The chemical problem at this site on a bacterial histidine kinase was its mixed character. Acidic and basic side chains lay among small polar and hydrophobic ones, across strands, loops and a helix, so an antibody Fv had to cover nonpolar surface without stranding a charge.

Target sequence: MPRISDKVATAVYRITQESLTNVARHSGASRVDVFLRADDGALLLTVEDDGRGFDPDRLGESGGLGVIGMRERASLIGGTLSIGSRPGGGVRIDLNVPLDVAQGEPA

Starting Fv: VH: QVQLQESGPGLVKPSETLSLTCAVSGYSITSGEQWGWIRQPPGKGLEWIGSIYYNGRTYYNPSLKSRVTISVDTSKNQFSLKLSSVTAADTAVYYCAGSGPISSHFKNWGQGTLVTVSS VL: QSVLTQPPSVSAAPGQKVTISCSGSSSSLRYHKVSWYQQLPGTAPKLLIYDNSWRPSGIPDRFSGSKSGTSATLGITGLQTGDEADYYCGTLNTRNRWVFGGGTKLEIK

Predicted starting complex, target first:
Amino acid sequence: MPRISDKVATAVYRITQESLTNVARHSGASRVDVFLRADDGALLLTVEDDGRGFDPDRLGESGGLGVIGMRERASLIGGTLSIGSRPGGGVRIDLNVPLDVAQGEPA
Amino acid sequence: QVQLQESGPGLVKPSETLSLTCAVSGYSITSGEQWGWIRQPPGKGLEWIGSIYYNGRTYYNPSLKSRVTISVDTSKNQFSLKLSSVTAADTAVYYCAGSGPISSHFKNWGQGTLVTVSS
Amino acid sequence: QSVLTQPPSVSAAPGQKVTISCSGSSSSLRYHKVSWYQQLPGTAPKLLIYDNSWRPSGIPDRFSGSKSGTSATLGITGLQTGDEADYYCGTLNTRNRWVFGGGTKLEIK
Repeated sequence: MPRISDKVATAVYRITQESLTNVARHSGASRVDVFLRADDGALLLTVEDDGRGFDPDRLGESGGLGVIGMRERASLIGGTLSIGSRPGGGVRIDLNVPLDVAQGEPA
Repeated sequence: QVQLQESGPGLVKPSETLSLTCAVSGYSITSGEQWGWIRQPPGKGLEWIGSIYYNGRTYYNPSLKSRVTISVDTSKNQFSLKLSSVTAADTAVYYCAGSGPISSHFKNWGQGTLVTVSS
Repeated sequence: QSVLTQPPSVSAAPGQKVTISCSGSSSSLRYHKVSWYQQLPGTAPKLLIYDNSWRPSGIPDRFSGSKSGTSATLGITGLQTGDEADYYCGTLNTRNRWVFGGGTKLEIK
């Protein structure tokens, strides 16, 4: 794992924490997987559960998932956040932070 | 129903700036994740030019980035492309496209507009 | 940057099945979701598959997608003459830049 700035480490921790809170409170999942890795110029976080999921066409109606806050945290560290789901298909979030940003150095 | 429509001159002289606007209707531009410009030279494949994200951040195709500016006007629900110093190689159909919230794929596309670079 | 490689063309008879491959790298397909776009002659591209395997509303289930490692596949069963089109894979890479594959022309004999 390459060296990560405190700002980036804090954002990754908070996004992971919020994602796990969503699993605990909303998913009914029996399993959650968390992967954090540095590869090919980026720091990559995935949180994926096997819970009930939601209809992506109704994402705006799922305002209790803390999605706006996670999106803002990702943006502040130069990363991008995506969320995928379907009813019965669990939820997967992905955070991608370019390594030059994650190491506190300009691109 | 979300609709995107490109507008701008269909003919641009070499060395000038190609300027296009994409009007978005049925959806607030601030609700989408990324808004992109893609071009397709006649008989060739799709080439991503660049995108602007909801927070104003831009990413450009490295082969074009010194010549590309993408901007958004939220009050008009529009985003725009400027490509400077054009040559005949920039002749293409230009598409605007957008993603939904917190997603990266291009869900909604404009119909495309042909821009020809010629004297 | 990353390149997504597709075969230039594939062909099959009506009613048959075809697959279209998209090969990438760890900077693209290993960690990033793929989407597929159909471009009928003379028209704009249309989203066909997103998030590796999901169909938007209105896309029939004879279109399918999968991704494994650095490779993705679009499957089309029950081929119809209206499926004759160019097909593109696309993904966001680790530098937050979009990339399309070179495209695959599907010919229906």

All structures and binding outcomes here came from computer models of the complex, with nothing measured. H: and L: mark the antibody's heavy and light chains, each numbered sequentially, and unprefixed residues belong to the target. Each mutant was built on and compared with the incumbent, the best design up to that point.

## Mutant 1

H:p.Ser103Tyr enlarged a CDR-H3 residue that had no stable target contact. Predicted binding was reduced. The tyrosine found no partner either, and the pose shifted. H:Ile102 reached Phe54, but the H:Glu33 salt bridge to Arg71 and the hydrogen bonds from H:Asn55 and H:Arg57 to Ser75 were lost, probably a poor trade.

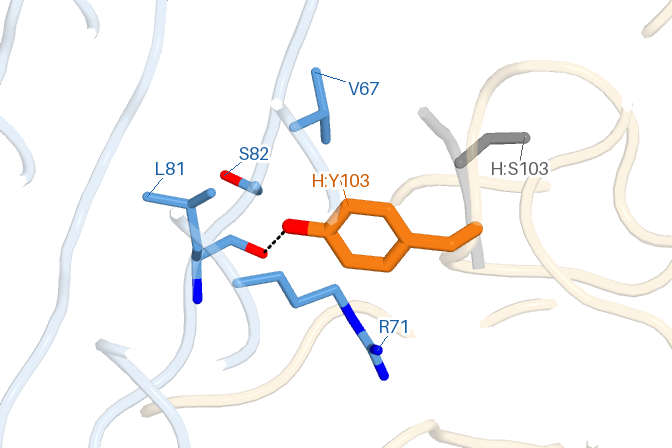
H:p.Ser103Tyr near Val67, Arg71, Leu81 and Ser82, with the old binder laid onto the new pose (old side chain gray, new orange, target blue). Each close-up shows one of several predicted models, with close polar atoms joined by dashes; the text goes by what most predictions agree on, which may be fewer bonds.

## Mutant 2

In CDR-H2, H:p.Tyr54Asp replaced a ring that lay against Arg71 and hydrogen-bonded to its backbone. Predicted binding was sharply reduced, and the complex could not be modeled reliably. Aspartate might seem a natural partner for arginine, but it probably lacked the ring's reach and surface.

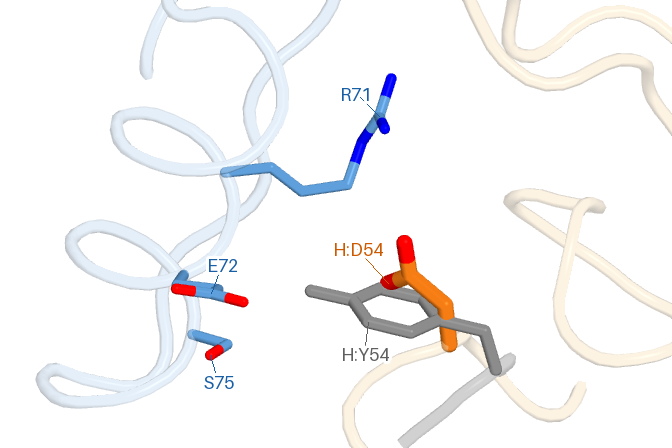
H:p.Tyr54Asp with Arg71, Glu72 and Ser75.

## Mutant 3

H:p.Glu33Asp shortened the CDR-H1 acid that formed a salt bridge with Arg71. The result was a large reduction in predicted binding, with no dependable pose. Since the charge was retained, side-chain length was the likely issue.

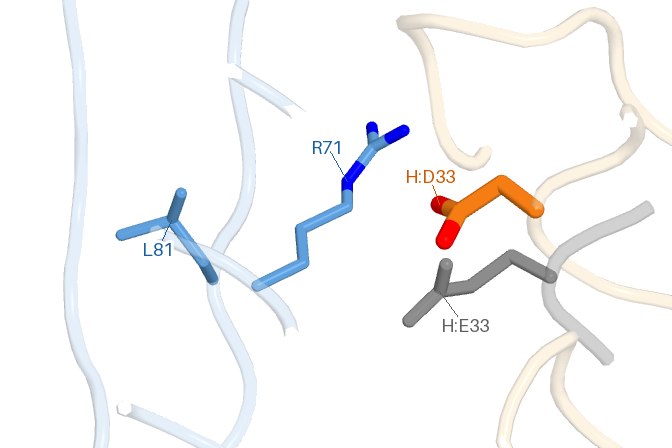
H:p.Glu33Asp with Arg71 and Leu81.

## Mutant 4

Next came H:p.Ser31Tyr + L:p.Tyr50Leu + L:p.Arg95Tyr. H:Ser31 had grazed Arg71, the framework residue L:Tyr50 had grazed Pro56, and L:Arg95 in CDR-L3 had paired with Asp100. Together they greatly reduced predicted binding and left the pose uncertain. Losing the salt bridge may have mattered, but no swap was tested alone.

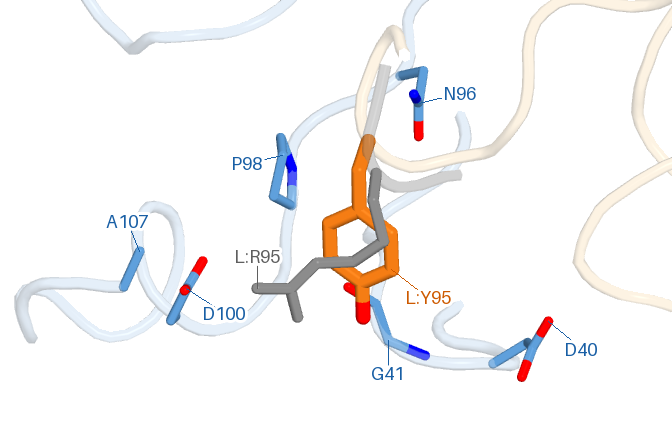
L:p.Arg95Tyr, laid onto the earlier pose, near Asp40, Pro98 and Asp100.

## Mutant 5

H:p.Arg57His changed a CDR-H2 residue that hydrogen-bonded to the Ser75 backbone. Predicted binding was reduced, and no convincing pose emerged. The shorter histidine may have been unable to span that distance.

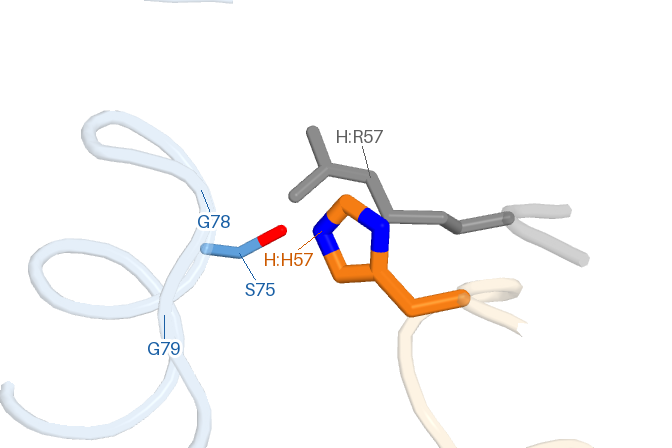
H:p.Arg57His with Ser75, Gly78 and Gly79.

## Mutant 6

H:p.Tyr54Leu + H:p.Ile102Arg + L:p.Tyr31Trp altered three loops. H:Tyr54 had rested on Arg71. H:Ile102 had nestled among Val67, Arg71, Leu81, Ser82 and Ile83, pairing backbones with the last. L:Tyr31 in CDR-L1 had covered Arg37, Asp39 and Leu44 and hydrogen-bonded to Asp39.

Predicted binding was heavily reduced, with no reliable pose. Putting a positive charge in a largely hydrophobic patch beside Arg71 was one plausible cause, though the other swaps could have contributed.

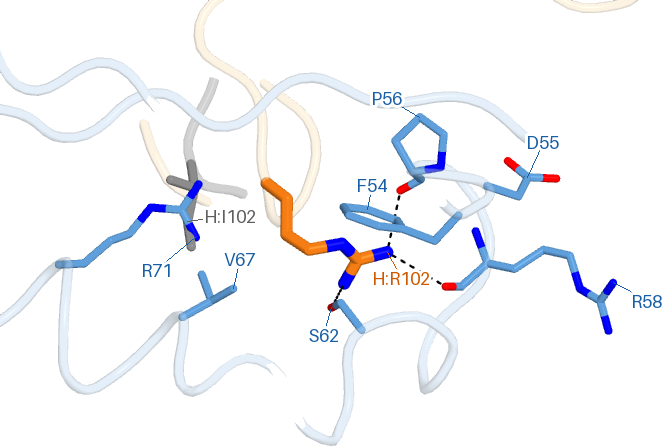
H:p.Ile102Arg near Phe54, Pro56, Val67 and Arg71.

## Mutant 7

This one combined L:p.Tyr31Asn + L:p.Lys33Val + L:p.Asn96Ser. These removed the ring over Arg37, Asp39 and Leu44, a salt bridge to Asp94, and an amide that hydrogen-bonded to Thr80 and Asn96, respectively.

Predicted binding was essentially unchanged, so the incumbent stayed. L:Asn31 hydrogen-bonded to Arg37 and Asp39 and still touched Leu44, L:Val33 leaned on Arg92, and L:Ser96 only brushed its neighbors. L:Tyr50 gained a bond to the Ser85 backbone. Gains and losses apparently balanced.

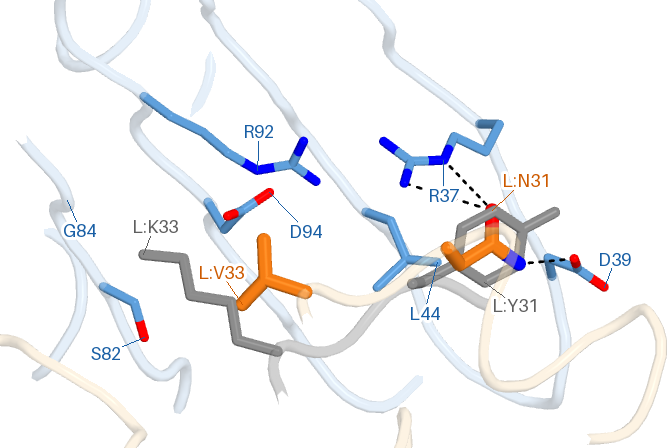
L:p.Tyr31Asn + L:p.Lys33Val with Arg37, Asp39, Leu44, Arg92 and Asp94.

## Mutant 8

L:p.Trp54Tyr + L:p.Arg95Ser + L:p.Asn96Gln replaced a CDR-L2 ring resting on Arg86, the partner of Asp100, and the amide bonded to Thr80 and Asn96. A steep reduction in predicted binding followed, and the pose was unresolved. As in mutant 4, L:Arg95 was gone, which suggested a role for it without proving one.

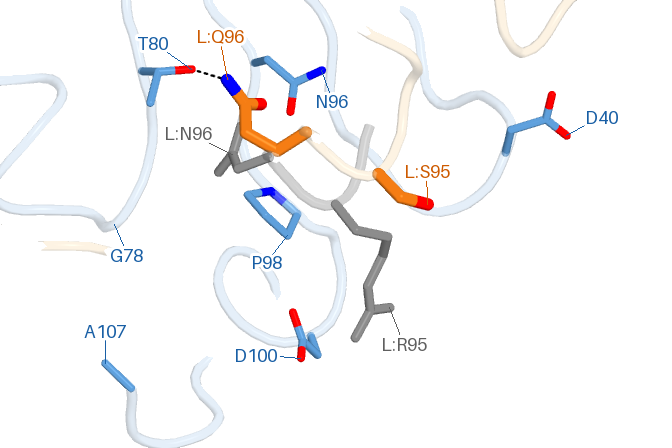
L:p.Arg95Ser + L:p.Asn96Gln near Asp40, Thr80, Asn96 and Asp100.

## Mutant 9

L:p.Ser27Glu changed a CDR-L1 serine that touched and hydrogen-bonded to Asp40. This reduced predicted binding and gave no trustworthy pose. An added carboxylate was probably repelled by Asp39 and Asp40.

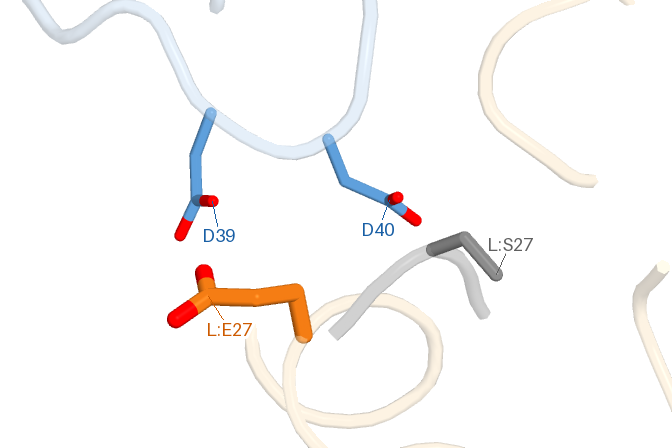
L:p.Ser27Glu, laid onto the earlier pose, beside Asp39 and Asp40.

## Mutant 10

H:p.Tyr54Gln put a neutral amide in place of the ring on Arg71. Predicted binding was reduced, less severely than with aspartate, and the pose was again uncertain. Glutamine could donate a hydrogen bond but presumably could not replace the broad aromatic face.

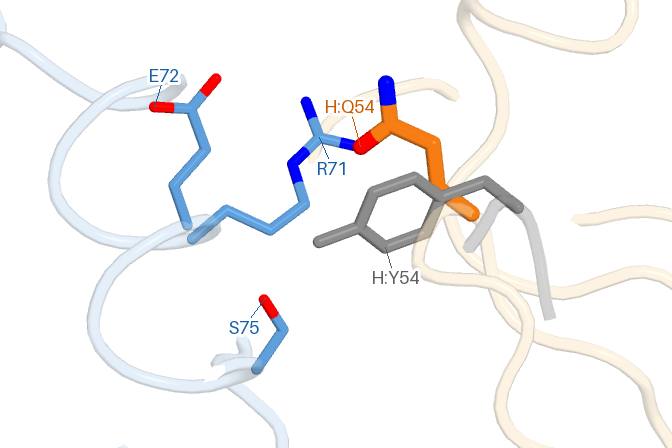
H:p.Tyr54Gln with Arg71, Glu72 and Ser75.

## Mutant 11

H:p.Ser103Tyr + L:p.Thr94Ser + L:p.Asn96Leu involved both CDR3 loops. H:Ser103 had been free, L:Thr94 had touched Ala42 and bonded to the Asp40 backbone and to Asn96, and L:Asn96 had bonded to Thr80 and Asn96.

Predicted binding improved, and all three swaps entered the incumbent. In a shifted pose, H:Tyr103 lay on Pro56 and bonded to the Ser85 backbone. L:Ser94 bonded to Asp39, touched Leu44 and kept its backbone link to Asn96, while L:Leu96 sat against Thr80 and Asn96. H:Glu33 picked up Ser82, and H:Tyr54 picked up Thr80, although CDR-H2 lost its hydrogen bonds to Arg71 and Ser75.

The same tyrosine had been unfavorable alone, so the light-chain swaps may have allowed a pose in which it found partners. Individual credit could not be assigned.

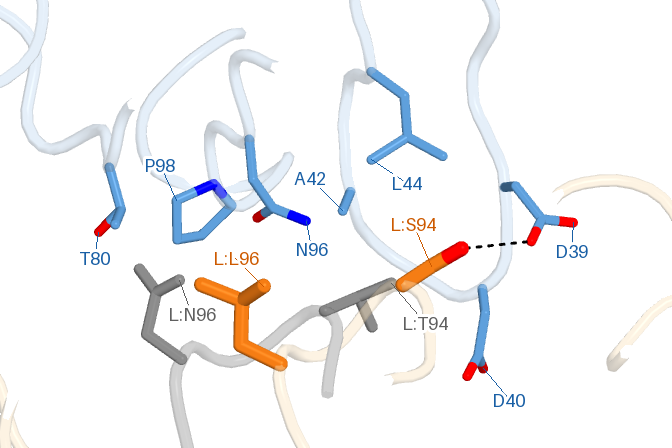
L:p.Thr94Ser + L:p.Asn96Leu with Asp39, Asp40, Leu44, Thr80 and Asn96.

## Mutant 12

H:p.Tyr54Ser removed a ring that now spanned Arg71 and Thr80 and bonded to the Leu81 backbone. Predicted binding was strongly reduced, with no settled pose. A hydroxyl on so short a side chain apparently could not stand in for tyrosine.

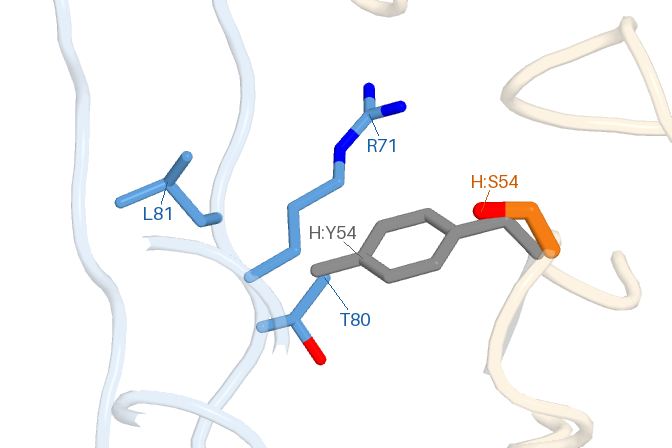
H:p.Tyr54Ser, laid onto the earlier pose, near Arg71, Thr80 and Leu81.

## Mutant 13

H:p.Glu33Tyr replaced the acid that paired with Arg71 and hydrogen-bonded to Ser82. The swap improved predicted binding and was carried forward. The ring lay along Thr80, Leu81 and Ser82, with a hydrogen bond to Thr80.

Nearby, H:Ser31 and H:Tyr54 gained hydrogen bonds to Arg71, and H:Asn55 touched Ser75. Bonds from H:Asn55 to Thr80 and H:Ser104 to Ser82 disappeared, as did a salt bridge from L:Lys33 to Glu48. Taken with the aspartate result, this suggested that reach and coverage mattered more here than charge.

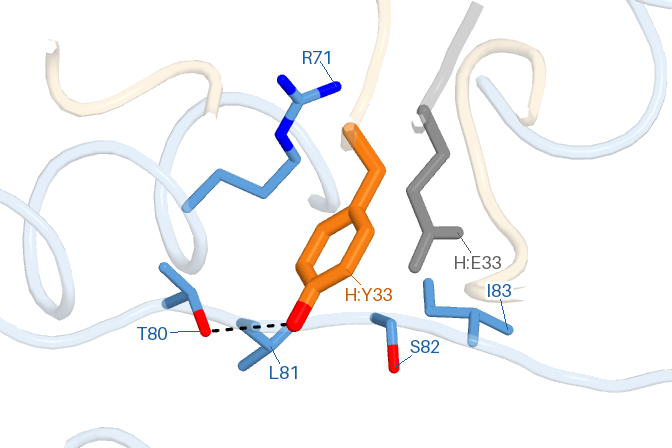
H:p.Glu33Tyr with Arg71, Thr80, Leu81 and Ser82.

## Mutant 14

The swaps were H:p.Tyr33Val + H:p.Asn55Glu + L:p.Tyr50Trp. H:Tyr33 had covered Thr80 through Ser82, H:Asn55 had touched Ser75 and bonded to the Gly79 backbone, and L:Tyr50 had skimmed Pro56, Ser85 and Arg86.

Predicted binding was much reduced. H:Glu55 kept Ser75 and bonded to Thr80, and L:Trp50 met Arg86, but H:Val33 only grazed Arg71. The vacated strand surface was a likely cost, though not an isolated one.

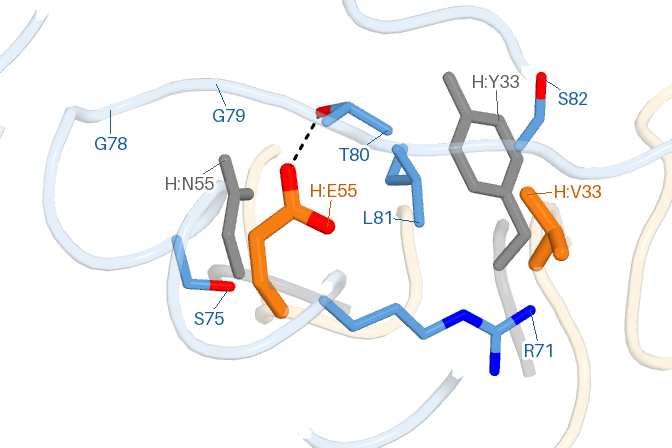
H:p.Tyr33Val + H:p.Asn55Glu with Arg71, Ser75, Gly79, Thr80 and Ser82.

## Mutant 15

H:p.His105Gln changed a CDR-H3 residue with no lasting target contact. Predicted binding was improved, making this the incumbent. Glutamine made no steady contact either. Elsewhere, H:Tyr33 met Arg71, and H:Tyr103 and L:Ser57 met Asp57, while the H:Ser31 bond to Arg71, the H:Ile102 backbone pairing with Ile83 and an H:Lys107 salt bridge to Asp57 were lost. The contacts did not clearly explain the gain, which may have reflected loop shape.

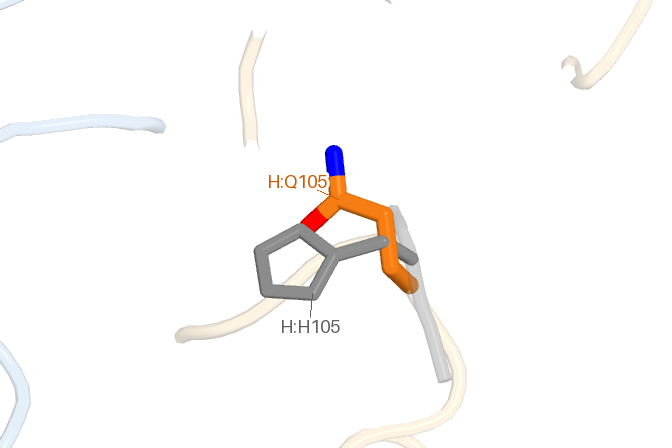
H:p.His105Gln, with no target residue close enough to draw.

## Mutant 16

H:p.Ile102Phe enlarged the residue now sitting against Phe54, Pro56 and Ile83. With predicted binding about unchanged, isoleucine was retained. Phenylalanine kept Phe54 and Pro56 and traded Ile83 for Ser62, suggesting that the patch accepted more than one hydrophobic shape.

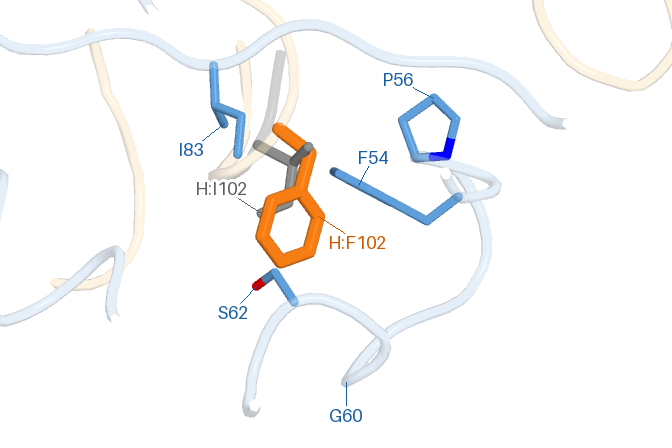
H:p.Ile102Phe with Phe54, Pro56, Ser62 and Ile83.

## Mutant 17

H:p.Tyr33Val + H:p.Ile102Leu + L:p.Ser94Gly replaced the ring spanning Arg71 and Thr80 through Ser82, the isoleucine in the hydrophobic patch, and the serine bonded to Asp39.

Predicted binding was reduced by a wide margin. H:Leu102 kept the patch, added Val67 and paired backbones with Ile83. However, H:Val33 hardly reached Arg71 or Leu81, L:Gly94 made only backbone bonds to Asp40 and Asn96, and H:Tyr54 lost its bond to Arg71. The valine shared with mutant 14 was the leading suspect, though neither mutant isolated it.

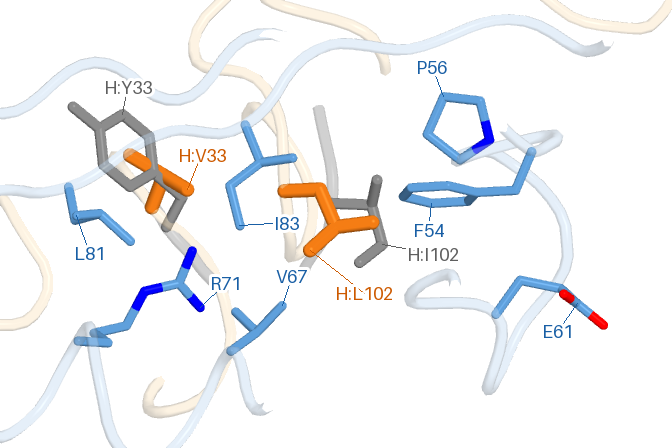
H:p.Tyr33Val + H:p.Ile102Leu with Phe54, Pro56, Val67, Arg71, Leu81 and Ile83.

## What the predictions favored

The best design overall was mutant 15, carrying H:p.Glu33Tyr + H:p.Ser103Tyr + H:p.His105Gln + L:p.Thr94Ser + L:p.Asn96Leu. Its predicted binding was greatly improved over the start, and its interface was modeled with confidence.

Final Fv: VH: QVQLQESGPGLVKPSETLSLTCAVSGYSITSGYQWGWIRQPPGKGLEWIGSIYYNGRTYYNPSLKSRVTISVDTSKNQFSLKLSSVTAADTAVYYCAGSGPIYSQFKNWGQGTLVTVSS VL: QSVLTQPPSVSAAPGQKVTISCSGSSSSLRYHKVSWYQQLPGTAPKLLIYDNSWRPSGIPDRFSGSKSGTSATLGITGLQTGDEADYYCGTLNSRLRWVFGGGTKLEIK

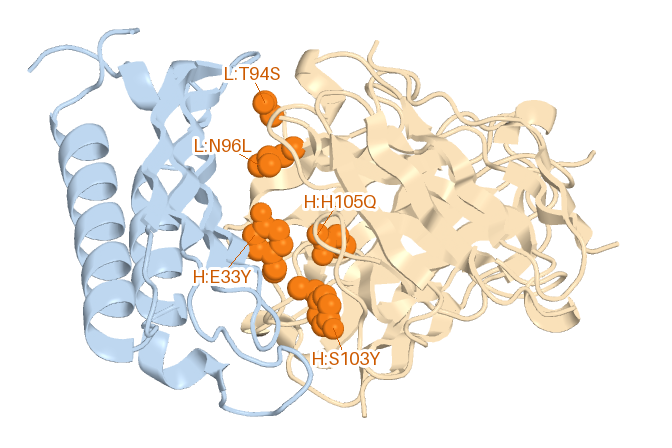
The final complex, with the target pale blue, the binder pale orange and side chains that differ from the start as orange spheres.

The predictions most clearly favored tyrosines at H:33 and H:54, covering Arg71 and the strand around Thr80 while supplying hydrogen bonds. They also favored a hydrophobic side chain at H:102, isoleucine or phenylalanine, against Phe54 and Pro56. Arginine at H:57 beat histidine in the starting pose, and glutamine at H:105 apparently helped indirectly.

H:Tyr103 on Pro56 and Asp57, L:Ser94 at Asp39 and L:Leu96 on Asn96 were supported only as a set. L:Arg95, ultimately paired with Asp40, and L:Trp54, over Arg86, looked worth keeping on weaker evidence. L:31 and L:33 tolerated smaller residues in one combination.

The models argued against short side chains at H:33, loss of the ring at H:54, an acid at L:27 beside Asp39 and Asp40 and, more tentatively, a positive charge at H:102. Overall they favored aromatic reach backed by hydrogen bonds, even at the price of a salt bridge.